# Shaping a nanobody against a GDSL-like lipase

We start with a nanobody of 112 residues and a target, a GDSL-like lipase/acylhydrolase from Lactobacillales. How does one sit on the other? At the outset we can't say, because the modelled complex has no reliable arrangement.

Here is the target: MKIDHTLEKPIHTSYTLHLIDETRRPFILICPGGGYTHLAYEKEGLAIQMWLNEAGYHTGILAYQVQHIHYKTFLSDIEKIMSELRTHPVLDQIFVLGFSAGAHVAGLIGSKISPRPDGLLLAYPVVSFVEPFSHRGSWQNLLGETASFELRSQFSLEKIVDTKTPPCFIWHTITDQAVPVENSLCLLTALKAKQVPVECHLFPEGRHGLGILPEVPHLLQWQGLAENWLKERQSQNERY

And here is the starting nanobody: EVQLVESGGGLVQAGGSLRLSCVASGIIVRLYDLAWYRQPPGNERDWVATIYSDIAEYADSVKGRFTVSRDNAKNTLYLQMNSLEPEDTATYYCWDFAFDIWGQGTLVTVSS

Every structure and outcome you'll meet is a prediction, with no experiment behind it. Residues are numbered sequentially along each chain, without an antibody numbering scheme. A script picks the swaps and applies them to the best design so far, which we'll call the working design.

## CDR3 and its neighbor CDR2

We begin in the binder's CDR3 with Asp100→Asn. With the starting complex unsettled, we have no contacts to assign to the aspartate. Against the target, the variant is predicted to perform better than the start, and it becomes our working design.

The nanobody now has a defined position, with Asn100 resting on the target's Gly137 and hydrogen bonding to Gln140, both in a helix. Asparagine keeps the shape of aspartate, drops the charge and adds a hydrogen bond donor, which may suit these uncharged partners.

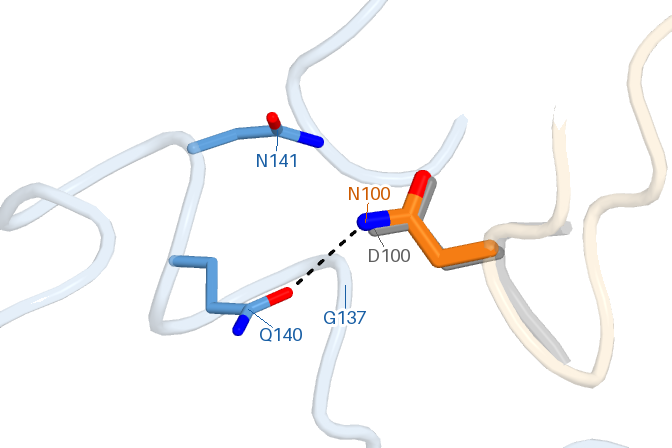
Asp100→Asn near the target's Gly137, Gln140 and Asn141, with the old side chain gray, the new one orange and target residues blue. Only one of the repeated predictions is pictured each time, with dashes for its possible hydrogen bonds; the text counts only contacts that most of the models share.

Next we pair Ile55→Tyr in CDR2 with Trp95→Asn in CDR3. The isoleucine lies against the target's Leu213, and the tryptophan against its Thr37. Introducing these swaps sharply decreases predicted affinity, so we keep neither.

The model can no longer place the nanobody reliably. Tyrosine may be too bulky beside Leu213, or asparagine may be a poor substitute for the large ring, and this design can't separate the two.

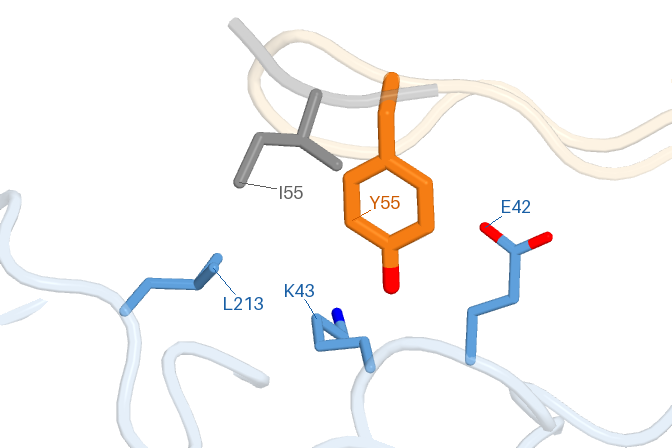
Ile55→Tyr, with the target's Glu42, Lys43 and Leu213.

Now take Ala56→Ile, also in CDR2, where the alanine only grazes the target's Glu42. This swap is expected to lower affinity greatly, and the alanine stays.

Again there is no dependable complex to inspect. So light a contact hardly explains so large an effect, though a bigger, branched side chain could disturb the shape of CDR2.

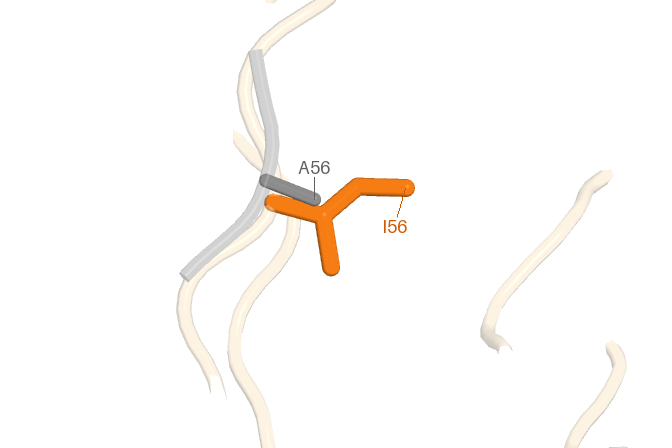
Ala56→Ile, with no target residue near enough to draw.

## Around the target's Arg207

Our next design combines Arg30→Asn in CDR1 with Ser53→Leu in CDR2. The arginine just brushes the target's Arg207, while the serine hydrogen bonds to its Glu215. Together the swaps likely disfavor complex formation, and we set them aside.

The backbone of Asn30 gains a hydrogen bond to Arg207, and Leu53 leans on Arg207 and Glu215. Trading a hydroxyl for a greasy group between two charged residues is a plausible cost, though we can't assign it to the leucine alone.

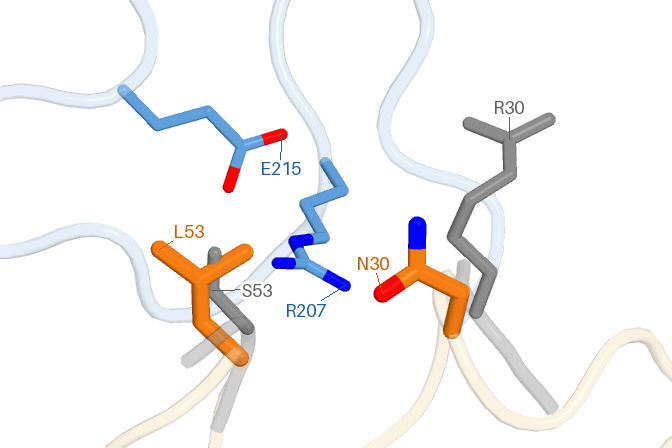
Ser53→Leu and Arg30→Asn, with the target's Arg207 and Glu215.

We stay at position 30 with Arg30→Glu, joined by Tyr52→Phe in CDR2. Going in, the arginine has its faint contact with the target's Arg207, and the tyrosine sits against the target's Ala40 and Lys43. This variant is predicted to outperform the working design, so it takes over.

Glu30 hydrogen bonds to Arg207 through its backbone. Phe52 keeps Lys43 and now reaches Arg207, Gly209, Leu210 and Leu213. Losing the hydroxyl may let the ring settle among these leucines, while the glutamate removes a positive charge near Arg207. Either could help.

The wider interface shifts too. The binder's framework residues Tyr37, Asp46 and Trp47 pick up the target's Thr37, His68 and Gln67, respectively. Meanwhile the binder's Asp33 gives up salt bridges to Lys43 and Arg207, and its Ser53 lets go of Glu215.

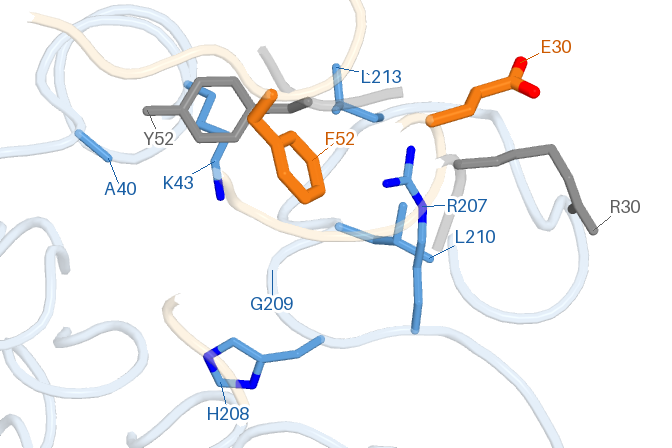
Tyr52→Phe and Arg30→Glu, with target residues including Lys43, Arg207, Gly209, Leu210 and Leu213.

## The target's His38

Now consider Asp33→Glu in CDR1 with Thr50→Val in CDR2. The aspartate makes only glancing contact with the target's His208, and the threonine rests on its His38. Introducing the pair increases computed affinity, and we carry both forward.

Glu33 forms a hydrogen bond to His38, and Val50 sits against that same histidine. The extra methylene probably gives the acid the reach it needs, and valine offers threonine's shape with a fully nonpolar surface. We can't divide the credit between them.

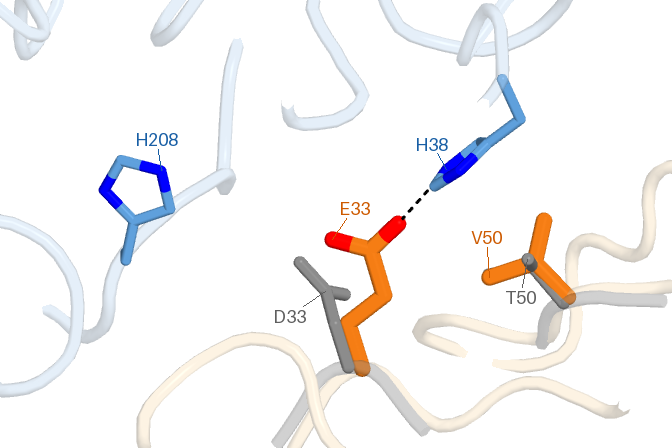
Thr50→Val and Asp33→Glu, with the target's His38 and His208.

## CDR1 and the Arg207 edge

Here we have Ile28→Asp in CDR1 and Ser53→Asp in CDR2. The isoleucine has no lasting contact with the target, and the serine now hydrogen bonds to the target's Arg207. These swaps are expected to leave affinity about the same, so the working design stands.

Asp28 also stays clear of the target. Asp53 makes a salt bridge with Arg207, but it comes close to the target's negatively charged Glu215. Attraction and repulsion may roughly cancel.

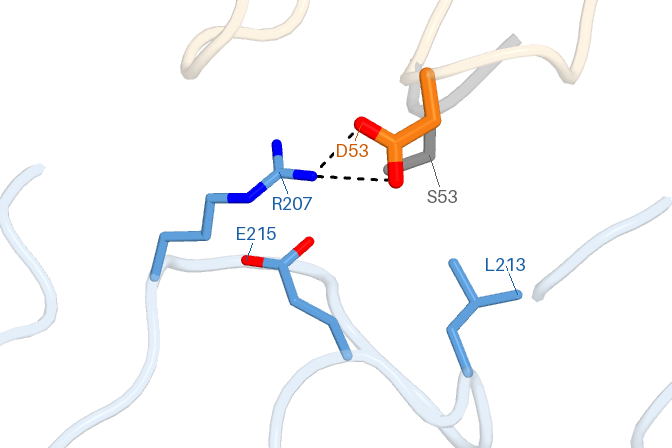
Ser53→Asp, with the target's Arg207, Leu213 and Glu215.

Ile28→Asp comes up again, this time with Leu31→Gln. The isoleucine is still away from the target, while the leucine's backbone hydrogen bonds to the target's Arg207. This combination likely favors complex formation, and it becomes the working design.

Gln31 keeps the backbone bond, and Asp28 finds no steady partner, so the contacts don't explain the gain. Perhaps polar side chains simply suit this stretch of CDR1 better than greasy ones.

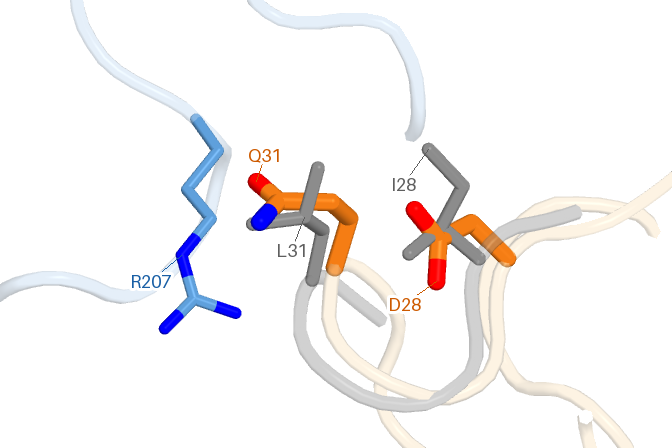
Leu31→Gln and Ile28→Asp, with the target's Arg207.

## The aromatic side chains of CDR2 and CDR3

We turn to Gln31→Asn together with Phe97→Arg in CDR3. The glutamine holds that backbone bond to the target's Arg207. The phenylalanine nestles among the target's Gly35, His135, Ala178, Val179 and His208, and its backbone hydrogen bonds to His135. The variant is predicted to perform far worse than the working design, and we drop it.

No trustworthy placement remains. I suspect the arginine, which brings a charge to a site of nonpolar groups and histidine rings, but the shorter side chain at 31 could contribute.

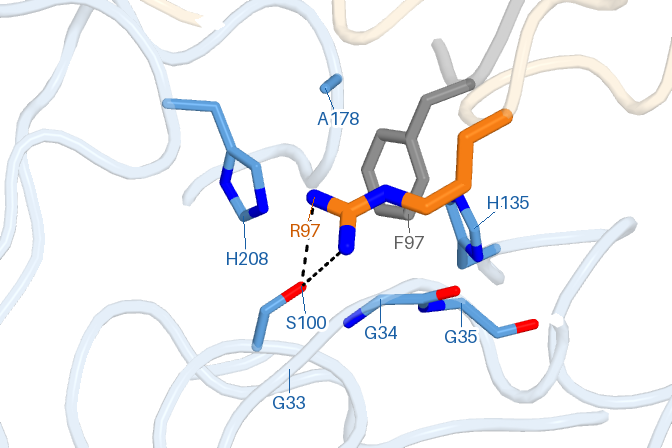
Phe97→Arg, with target residues including Gly35, His135, Ala178 and His208.

Next is a single swap, Phe52→Ile. Remember that this ring touches the target's Lys43, Arg207, Gly209, Leu210 and Leu213. Introducing isoleucine greatly decreases predicted affinity, so we keep the phenylalanine.

Of those partners, Ile52 retains only Lys43. The binder also loses hydrogen bonds from Gln31 to Arg207, Asp46 to His68 and Trp47 to Gln67. New ones, from its Ser53 to Glu215 and its Glu57 to the Lys43 backbone, evidently don't compensate. Being hydrophobic seems insufficient here without the ring's length and flat face.

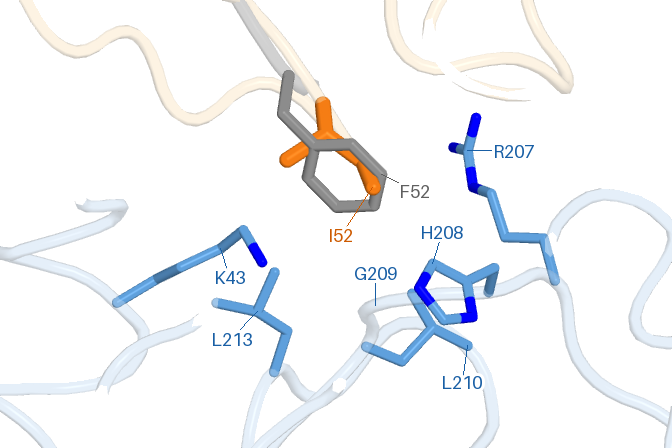
Phe52→Ile, with target residues including Lys43, Arg207, Leu210 and Leu213.

What about Phe52→Ser, replacing that same ring and its contacts with a small polar group? This swap is expected to lower affinity steeply, and Phe52 stays.

Ser52 hydrogen bonds to the target's Lys43 but leaves the rest of the patch uncovered, and the binder's Glu30 and Gln31 both lose their backbone bonds to Arg207. As with isoleucine, the effect spreads, suggesting that the ring helps hold CDR1 in place against the target.

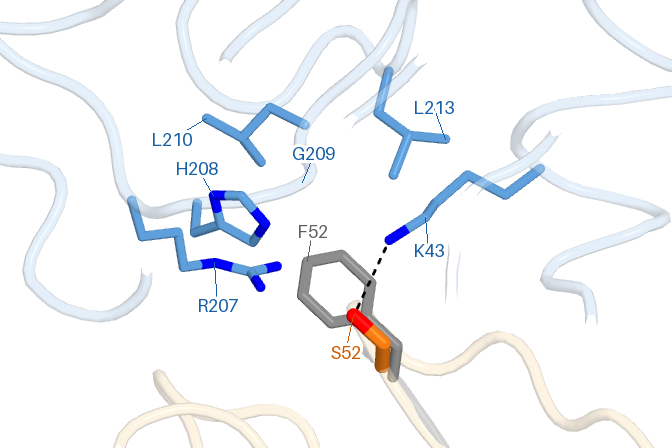
Phe52→Ser, with target residues including Lys43, Arg207, Leu210 and Leu213.

Back in CDR3, we try Trp95→Ser. In the current complex, the tryptophan only skims the target's Thr37. The swap likely favors complex formation, and we adopt it.

Ser95 has no regular target partner, and hydrogen bonds from the binder's Glu33 to His38 and its Tyr37 to Thr37 disappear. The contacts therefore don't account for the improvement, though removing bulk might let CDR3 settle more easily. The result also casts suspicion on Tyr55 in our earlier pair, although that design had asparagine at 95 and a different background.

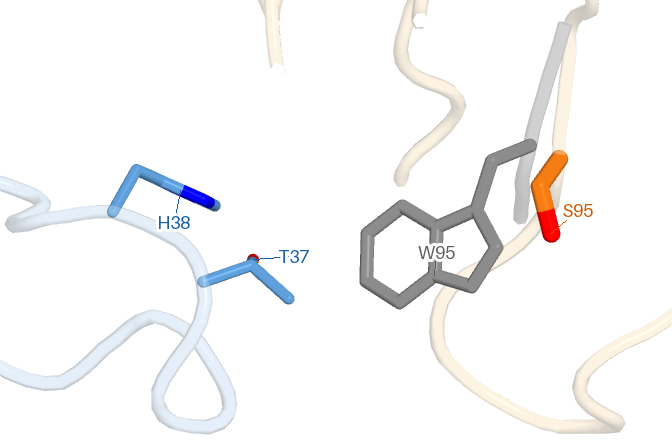
Trp95→Ser, with the target's Thr37 and His38.

## Across the CDR loops

Now we pair Gln31→Asp with Ser53→Ile. Both existing residues hydrogen bond to the target's Arg207, the glutamine through its backbone. Against the target, this variant is predicted to perform worse than the working design, so neither swap is kept.

Asp31 preserves the backbone bond, while Ile53 merely rests against Arg207. Elsewhere, the binder's Glu33 regains His38, its Ile55 meets Lys43 and its Glu57 escapes the like charge of Glu42, but its Tyr32 stops lying against Gln177. As with leucine, a greasy residue at 53 may be the cost, though neither is tested alone.

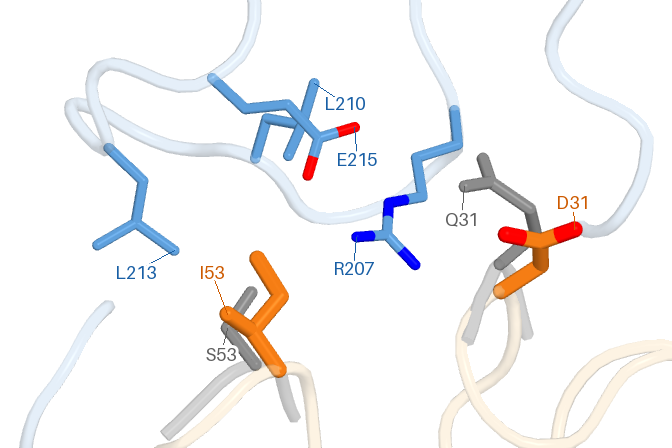
Ser53→Ile and Gln31→Asp, with the target's Arg207, Leu210, Leu213 and Glu215.

Then we have Val50→Leu with Phe97→Lys. The valine sits on the target's His38, and the phenylalanine occupies its site among Gly35, His135, Ala178, Val179 and His208. Introducing these swaps causes a large drop in predicted affinity, and the working design stands.

The model loses any clear placement of the nanobody. This echoes the design with arginine at 97, pointing again to a positive charge in place of the ring, although leucine might also crowd His38.

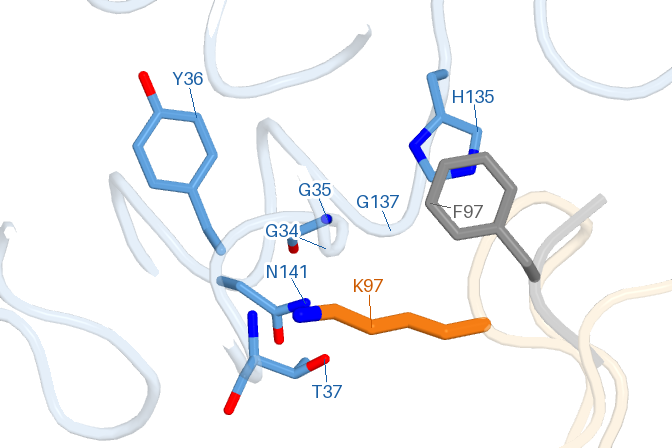
Phe97→Lys laid onto the earlier design's pose, with target residues including Gly35, Thr37, His135 and Gly137.

## The whole interface

Our best design is the one that adds Trp95→Ser, on top of Ile28→Asp, Arg30→Glu, Leu31→Gln, Asp33→Glu, Thr50→Val, Tyr52→Phe and Asp100→Asn. It is predicted to bind far better than the start, with a confidently modelled interface.

Its sequence is: EVQLVESGGGLVQAGGSLRLSCVASGIDVEQYELAWYRQPPGNERDWVAVIFSDIAEYADSVKGRFTVSRDNAKNTLYLQMNSLEPEDTATYYCSDFAFNIWGQGTLVTVSS

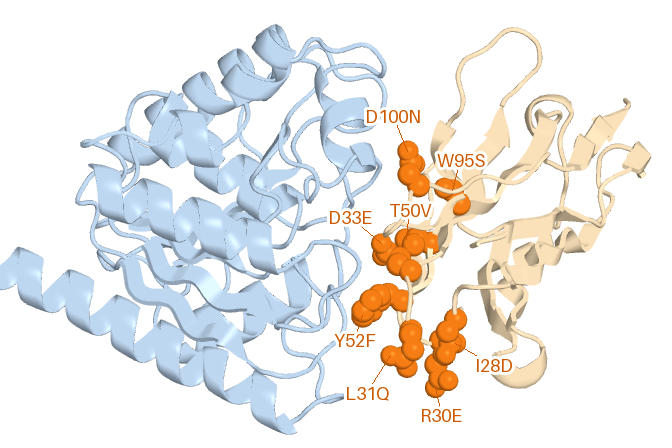
The final complex, with the target pale blue, the binder pale orange and side chains that differ from the start as orange spheres.

So what does this target want? The predictions favor two phenylalanines on the binder. Phe52 covers the target's patch of Lys43, Arg207, Gly209, Leu210 and Leu213, and Phe97 fills the site around His135, Ala178, Val179 and His208. The evidence is firmer at 52, where single swaps test the ring directly.

Around those rings, they favor a neutral amide at binder position 100 for the target's Gln140, valine at 50 against His38, and a small polar residue at 53 beside Arg207. A polar CDR1 offers its backbone to Arg207 at positions 30 and 31, and serine is preferred to tryptophan at 95. The binder's Tyr32, Ile55 and Glu57 extend the interface, as do framework residues facing the target's Thr37, His38, Gln67 and His68.

They argue against smaller, nonaromatic side chains at binder position 52 and against isoleucine at 56. On the weaker evidence of paired swaps, they also discourage a positive charge at 97, greasy residues at 53 and tyrosine at 55.